Side-chain recognition in a minibinder against a Parcubacteria metallopeptidase

The target was a metallopeptidase family protein from the unclassified Parcubacteria group, possibly a single domain of it, and the binder was a 91-residue miniprotein.

Target sequence: MTSTPEADFETMIADAVNALPEQIRAKIKNVAFLIDAEKRGNLLGLYHGLPNPLKPFAPNALPDTITIYQRVVETEAKRLGEPVAKAAKRVVWHEIGHYFGFGEKKIRELEKKWEKDKRLE

Starting binder: QEPGGPYGHGKEIKEALREVLQQGSSNIPDEFIDALATYIYRYYFGDDDDDDDDDDDDDLEIILEFLSQFSPEDRALFQRAFQEAVELLAQ

Structure prediction before any mutation:
């Protein structure tokens, strides 16, 4: 029902990235972070690029992108009864996991640990 | 939530991969297409249980073995094919 202003959502994404340890953050290179403020559905975020094991076999032509789907994140936050900023951070860290080459199963294991250790709060 | 396996996005992903990869080589093996499509699907959707990861490693090994033999032109097409397959997931 209540939507997050786009400027506030942009700040949540930036804060999520800045919450990563500097050693990890410094390794994120040539990645554009994008916000889709209109699309609905079930896709919370998308890493669009080659996973690290495959990168040596492809030319470095275009930057990778990470898209966060704002309306889907807001819906998921409402469903879980949690702040939108927490849901956004979880999605941002999830897609950064893909950037580093982790598949979905391993990222979900990491998410369970992040929740247990309260790293997303 | 889409059903897992080839009945959901799997056929669309394989078709997209073939259409792009055929532009450079007429002999892209089905084994590569199958491994790549399965890898992409599992990478983005995952398995829905706690099975071990050995199957994922097998697909990746197949992909890497073939890619090591690709020409620079076929590697560029591989990158485009991968990107187009991921774009289907975003639809």
């Amino acid at each position: 029902m209540t939507s997050t202003p786009e400027a506030d959502f942009e700040t949540m994404i930036a804060d999520a990235v800045n919450a990563l340890p500097e050693q990890i953050r410094a390794k994120i290179k040539n990645v554009a972070f994008l916000i889709d403020a209109e699309k609905r559905g079930n896709l919370l975020g998308l890493y669009h690029g080659l996973p690290n094991p495959l990168k040596p076999f492809a030319p470095n032509a275009l930057p990778d992108t990470i898209t966060i789907y704002q309306r889907v994140v807001e819906t998921e936050a409402k469903r879980l009864g949690e702040p939108v900023a927490k849901a956004a951070k979880r999605v941002v860290w999830h897609e950064i996991g893909h950037y580093f080459g982790f598949g979905e199963k391993k990222i979900r294991e990491l998410e369970k640990k992040w929740e247990k250790d309260k790293r997303l709060e | 939530q889409e059903p897992g396996g080839p009945y959901g996005h799997g056929k669309e992903i394989k078709e997209a991969l073939r259409e792009v990869l055929q532009q450079g080589s007429s002999n892209i093996p089905d084994e590569f297409i199958d491994a790549l499509a399965t890898y992409i699907y599992r990478y983005y959707f995952g398995d829905d249980d706690d099975d071990d990861d050995d199957d994922d490693d097998d697909d990746l090994e197949i992909i890497l073995e073939f890619l090591s033999q690709f020409s620079p032109e076929d590697r560029a097409l591989f990158q485009r094919a991968f990107q187009e397959a991921v774009e289907l997931l975003a639809q």

The site on the target comprised a strand (L44 to H48) with its adjoining loops, a largely hydrophobic patch (L50, P51, P53, L54, F57), and a region around H94, E95 and H98 extending through G101 to E104. Structures and binding outcomes alike were computed, not measured. Each variant was made from, and compared with, the best design so far, called the incumbent. All mutations were in the binder.

1. Y39V and A90D altered two helical positions: Y39 lay against target L54, and the backbone of A90 hydrogen-bonded to target K39. The modelled interaction became much weaker, and no reliable pose emerged. Lost aromatic bulk or the new charge could have been responsible.

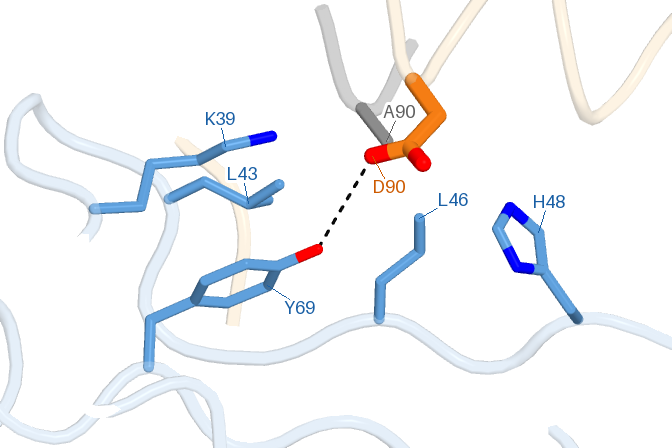
A90D near target K39, L43, L46, H48 and Y69, with the old side chain gray, the new one orange and the target's residues blue. In every panel, a dashed line is a polar contact in that particular model; a bond that most other predictions lack is treated as absent in the text.

2. D56F replaced an aspartate in the third helix that had no persistent contact with the target. Predicted binding was essentially unchanged, and the incumbent stayed. The phenylalanine found no partner either, which probably explained the indifference.

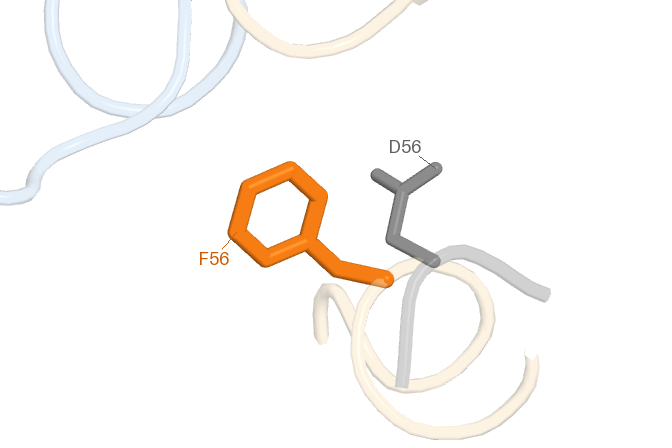
D56F, with no target residue near enough to be drawn.

3. Y43T was combined with D53W. Y43 nestled against target P51, H98 and G101 to G103 and hydrogen-bonded to the backbones of H98 and E104, whereas D53 had no regular partner. The variant was predicted to bind far more weakly. Its placement was uncertain; threonine plausibly could not fill the tyrosine's space, although the tryptophan may have contributed.

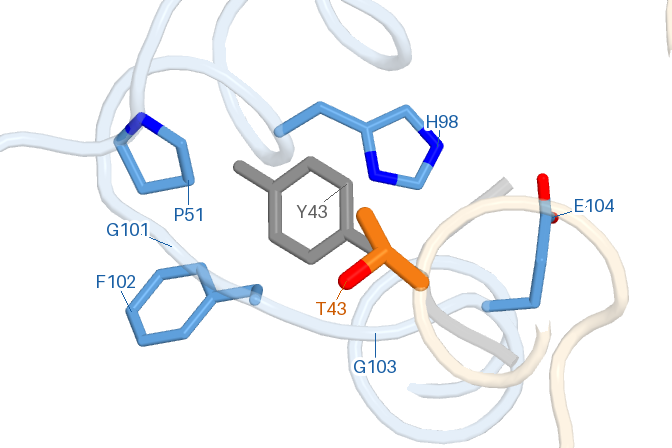
Y43T beside target P51, H98 and G101 to E104.

4. D47K reversed the charge of a loop residue that grazed target R108, while F78L shrank a side chain resting on target L50 and L54. A large weakening of the modelled interaction followed, leaving no dependable pose. Repulsion from the arginine and poorer hydrophobic coverage were both possible causes.

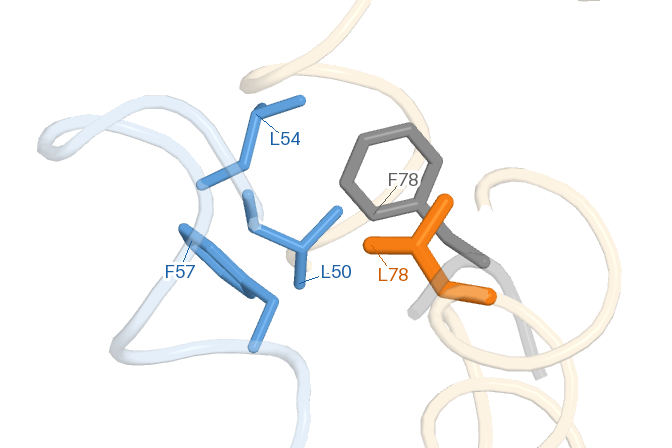
F78L with target L50, L54 and F57.

5. L60K and V86L changed residues that touched, respectively, target P53 and target L46 and H48. Binding was predicted to be much weaker. The complex could not be placed with assurance, so the cost of a charge beside the proline could not be separated from that of a larger side chain over the strand.

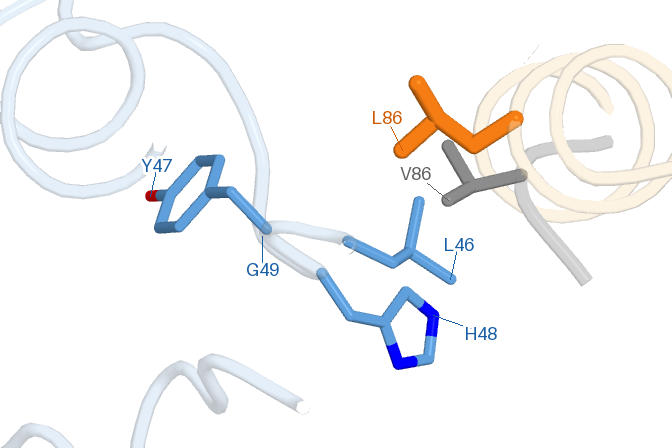
V86L over target L46 to G49.

6. V86Q put an amide in place of the valine covering target L46 and H48. The modelled interaction remained about as strong, and valine was kept. Glutamine touched H48 and G49 and hydrogen-bonded to the G49 backbone, but left L46, while binder Y44, Q83 and E87 lost contacts with the strand. Gains and losses apparently cancelled.

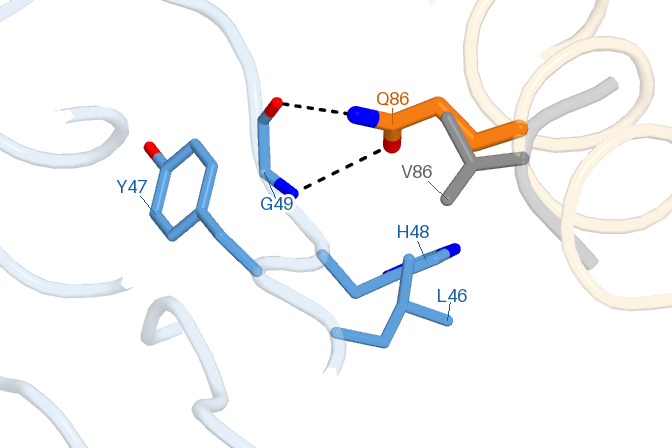
V86Q alongside target L46, Y47, H48 and G49.

7. Q1S and E2Y remodelled the amino terminus, where Q1 brushed target N42 and E2 had no lasting contact. The modelled interaction grew stronger, and the pair entered the incumbent. S1 now lay against target H94, and Y2 lightly touched target N42, L43 and R108. A smaller first residue may have let the terminus settle into the site, though neither mutation was tested alone.

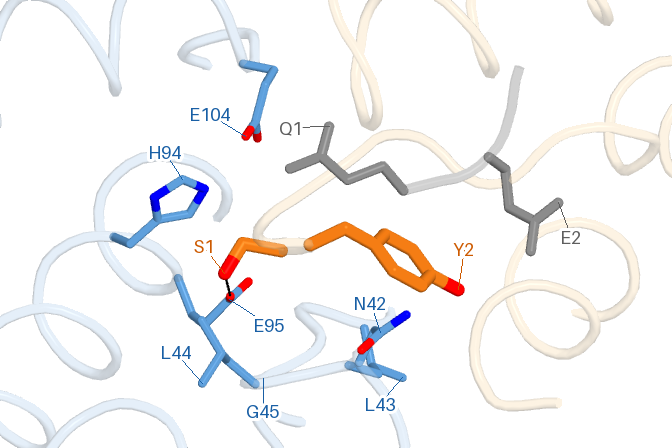
Q1S and E2Y, with the earlier binder superimposed on the variant's pose, amid target N42 to G45, H94, E95 and E104.

8. F82M exchanged the ring spanning target L50, P51 and L54 for a flexible chain. This variant was predicted to bind far more weakly. Methionine reached only L50; binder Y39 lost target L54, binder E87 lost target H48, and binder Y44 shifted its hydrogen bond from target Y47 to G49. The broad ring seemed both to cover the patch and to keep its neighbours in register.

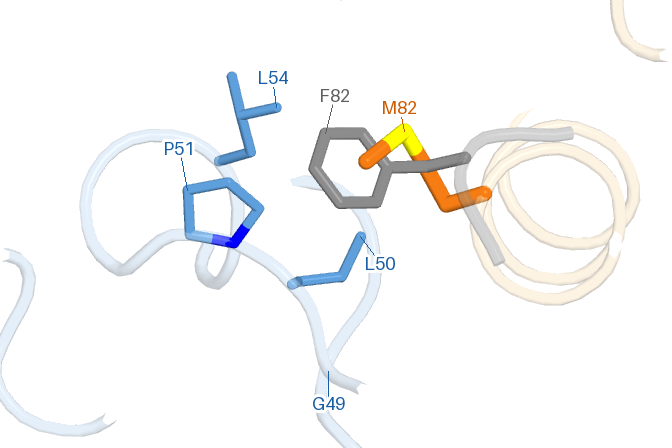
F82M facing target G49, L50, P51 and L54.

9. Y44L accompanied E87D. Y44 touched target L46 and hydrogen-bonded to the Y47 backbone, and E87 leaned on target H48. The modelled interaction weakened greatly, with no trustworthy arrangement of the partners. Leucine lacked a hydroxyl and aspartate had less reach, so either could have loosened the hold on the strand.

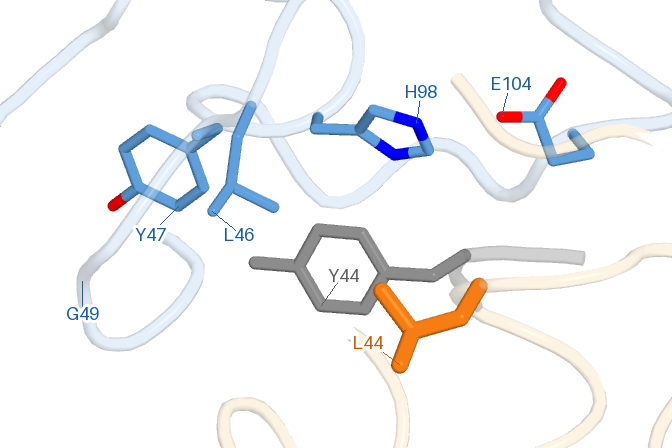
Y44L near target L46, Y47, G49, H98 and E104.

10. S1M enlarged the residue beside target H94, and F78Y added a hydroxyl to the ring on target L50 and L54. Weaker binding was predicted. Methionine touched target L44 as well as H94, while tyrosine touched L50 and F57 and hydrogen-bonded to the L54 backbone. These contacts did not explain the decline, though crowding or burial of the hydroxyl might have.

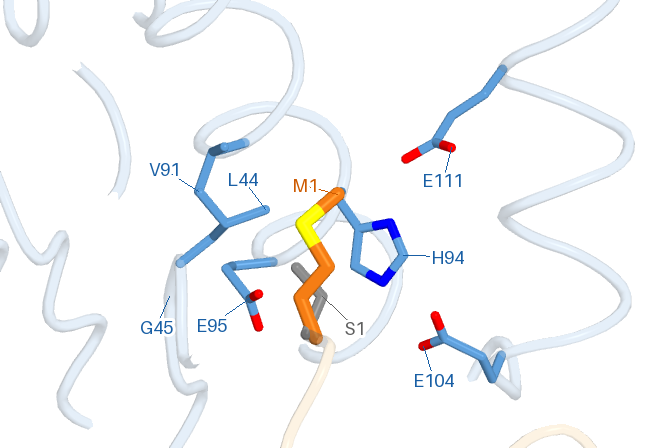
S1M among target L44, G45, V91, H94, E95, E104 and E111.

11. L60M substituted another hydrophobic residue for the leucine on target P53. Predicted binding hardly moved, and leucine stayed. Methionine reached both P53 and L54, but binder Y39 lost L54, suggesting that coverage had merely been redistributed.

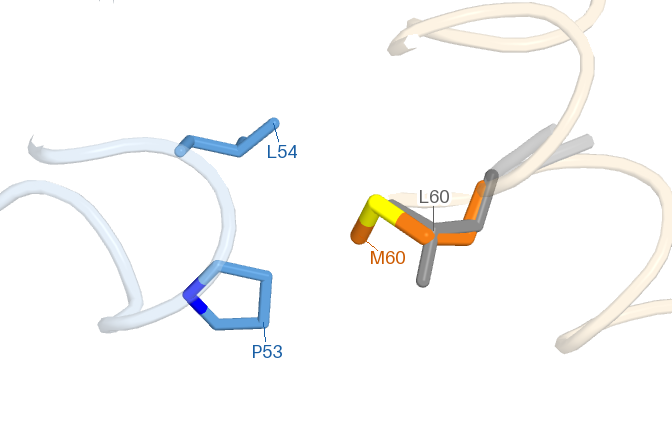
L60M next to target P53 and L54.

12. L67F enlarged a residue touching target F57, and E87A truncated the one against target H48. The modelled interaction was much weaker, and no credible pose was obtained. The added ring may have crowded the helices, or the histidine contact may have been missed.

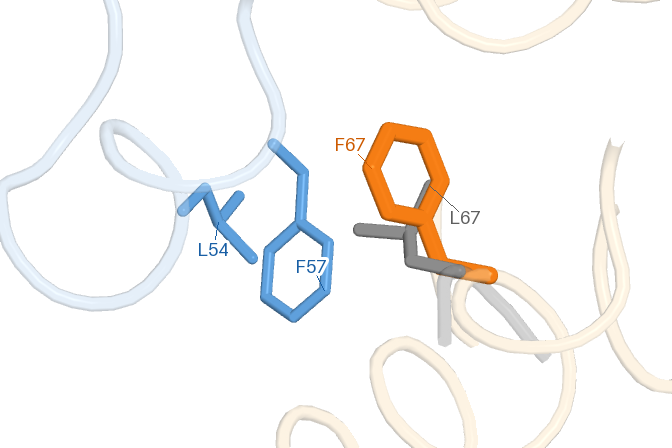
L67F by target L54 and F57, with the variant superimposed on the earlier design's pose.

13. Y2R and F82V removed two rings, one skimming target N42, L43 and R108, the other covering target L50, P51 and L54. Predicted binding weakened sharply, leaving the binder's position unresolved. The result agreed with a need for phenylalanine at 82, as F82M had suggested, although arginine near R108 could also have hurt.

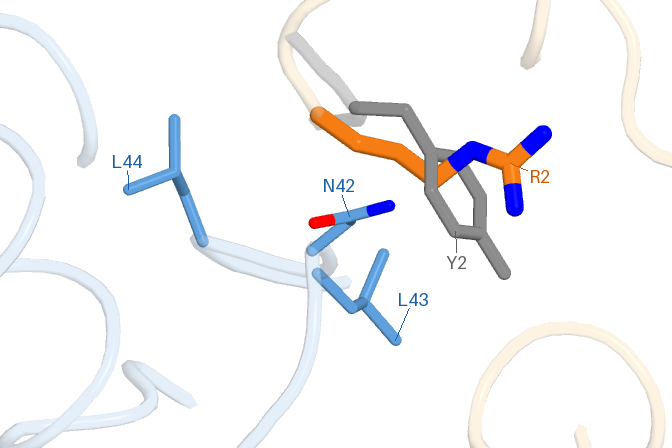
Y2R beside target N42, L43 and L44.

14. P3Q replaced a proline in marginal contact with target N42. The variant was predicted to bind more tightly and became the incumbent. Q3 hydrogen-bonded through its backbone to N42 and lay against target E76 and R79. Removing proline freed a backbone NH and supplied a longer polar side chain, both plausibly useful here.

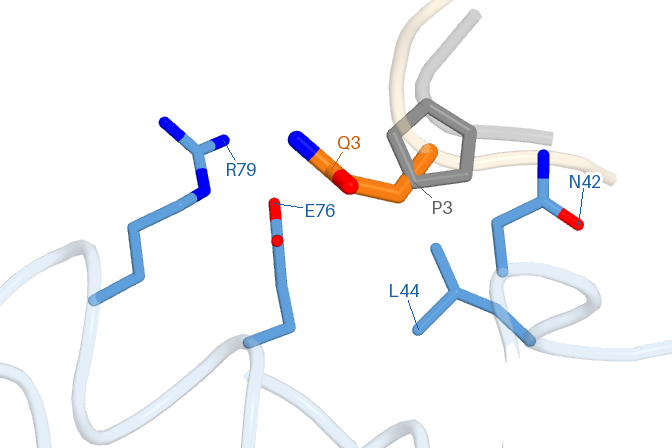
P3Q with target N42, L44, E76 and R79.

15. V86Q was revisited in the new incumbent, where valine still covered target L46 and H48. This time the modelled interaction became weaker. Glutamine again traded L46 for a hydrogen bond to the G49 backbone, but now binder Q3 lost target E76, and binder Y39 lost target P51 and L54. The cost of the trade appeared to depend on the surrounding interface.

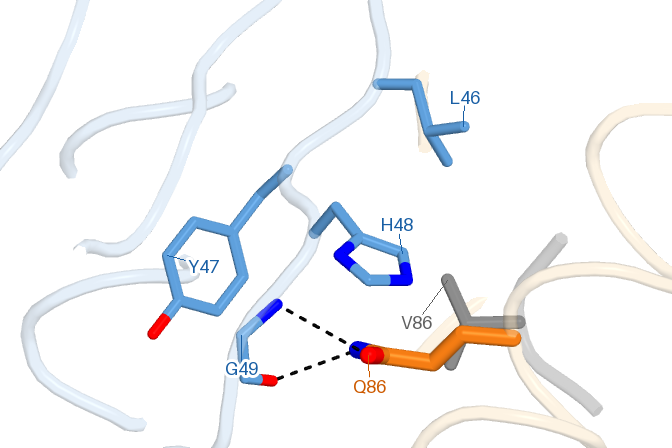
V86Q against target L46 to G49.

16. Q79N shortened a side chain that touched target A58 and P59 and hydrogen-bonded to the N60 backbone. The variant was predicted to bind more weakly. Asparagine retained only A58, and binder F82 slipped off target L54. One methylene less probably left the amide short of its partner.

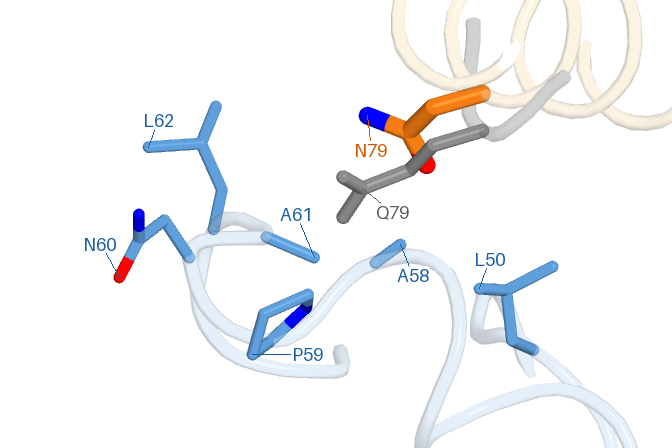
Q79N near target L50, A58 to A61, and L62.

17. G5L changed a loop glycine with no stable target contact, and Q83L replaced a residue whose backbone hydrogen-bonded to target H48. The modelled interaction strengthened, and both were carried forward. L83 rested against H48 and G49, and new hydrogen bonds joined binder E87 to H48 and the binder D51 backbone to target K105. L5 stayed clear of the target, making L83 the likelier contributor, though this was not isolated.

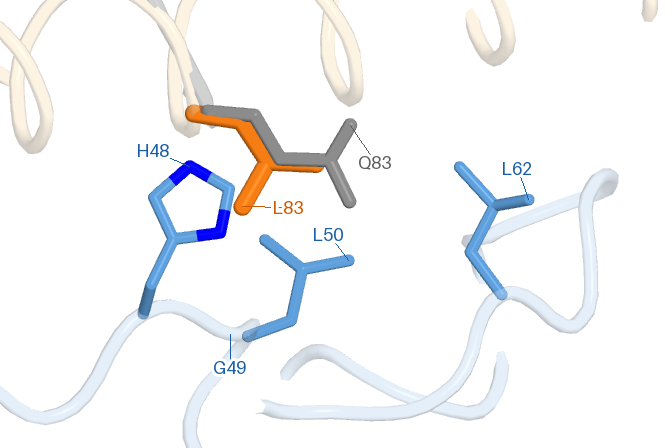
Q83L beside target H48, G49, L50 and L62.

18. L64Q and V86Q introduced amides where leucine touched target F57 and valine touched target L46 and H48. Predicted binding came out weaker. Q64 kept F57 and hydrogen-bonded to the target P53 backbone, while Q86 again bonded to G49 and abandoned L46; binder Q79 lost target A58. The new hydrogen bonds apparently did not repay the lost hydrophobic contact.

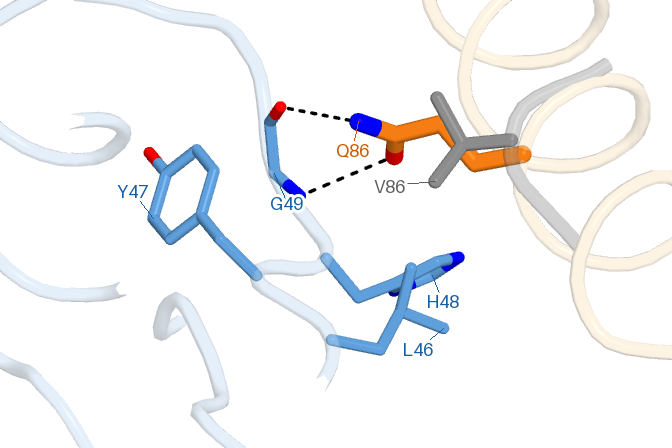
V86Q with target L46, Y47, H48 and G49.

The best design was variant 17, carrying Q1S, E2Y, P3Q, G5L and Q83L. It was predicted to bind much more tightly than the starting binder, with a confidently modelled interface.

Final binder: SYQGLPYGHGKEIKEALREVLQQGSSNIPDEFIDALATYIYRYYFGDDDDDDDDDDDDDLEIILEFLSQFSPEDRALFQRAFLEAVELLAQ

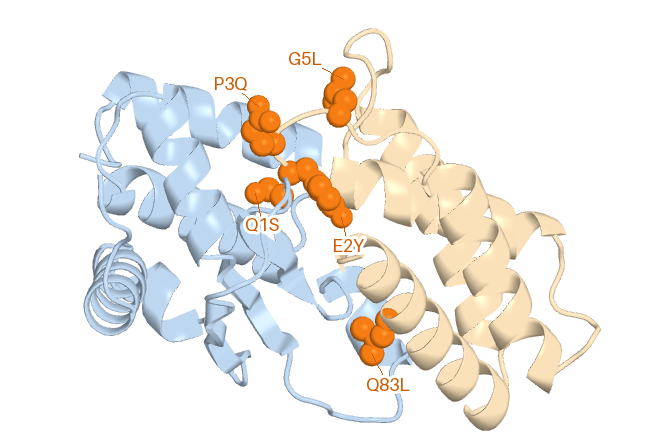
The final complex, with the target pale blue, the binder pale orange and side chains that differ from the start as orange spheres.

The predictions favored hydrophobic coverage of the target's L50 to F57 patch by binder F78, F82, L60, L64 and L67, with the clearest evidence for phenylalanine at 82. Along the target strand, they favored compact valine at 86, leucine at 83 and glutamate at 87 for H48. Binder Y43 and Y44 combined ring contacts with hydrogen bonds to the target backbone, although these, like several other positions, were changed only in pairs.

Among polar contacts, the predictions favored glutamine at 79, long enough to reach target N60, and glutamine over proline at 3. They also favored a small first residue beside Y2: in the final model, S1 hydrogen-bonded to target E95 and the backbones of L44 and G45. They gave no reward for hydrophobic bulk at 56, away from the target, and argued against shrinking the interface rings, shortening Q79, or trading established hydrophobic contacts for extra hydrogen bonds.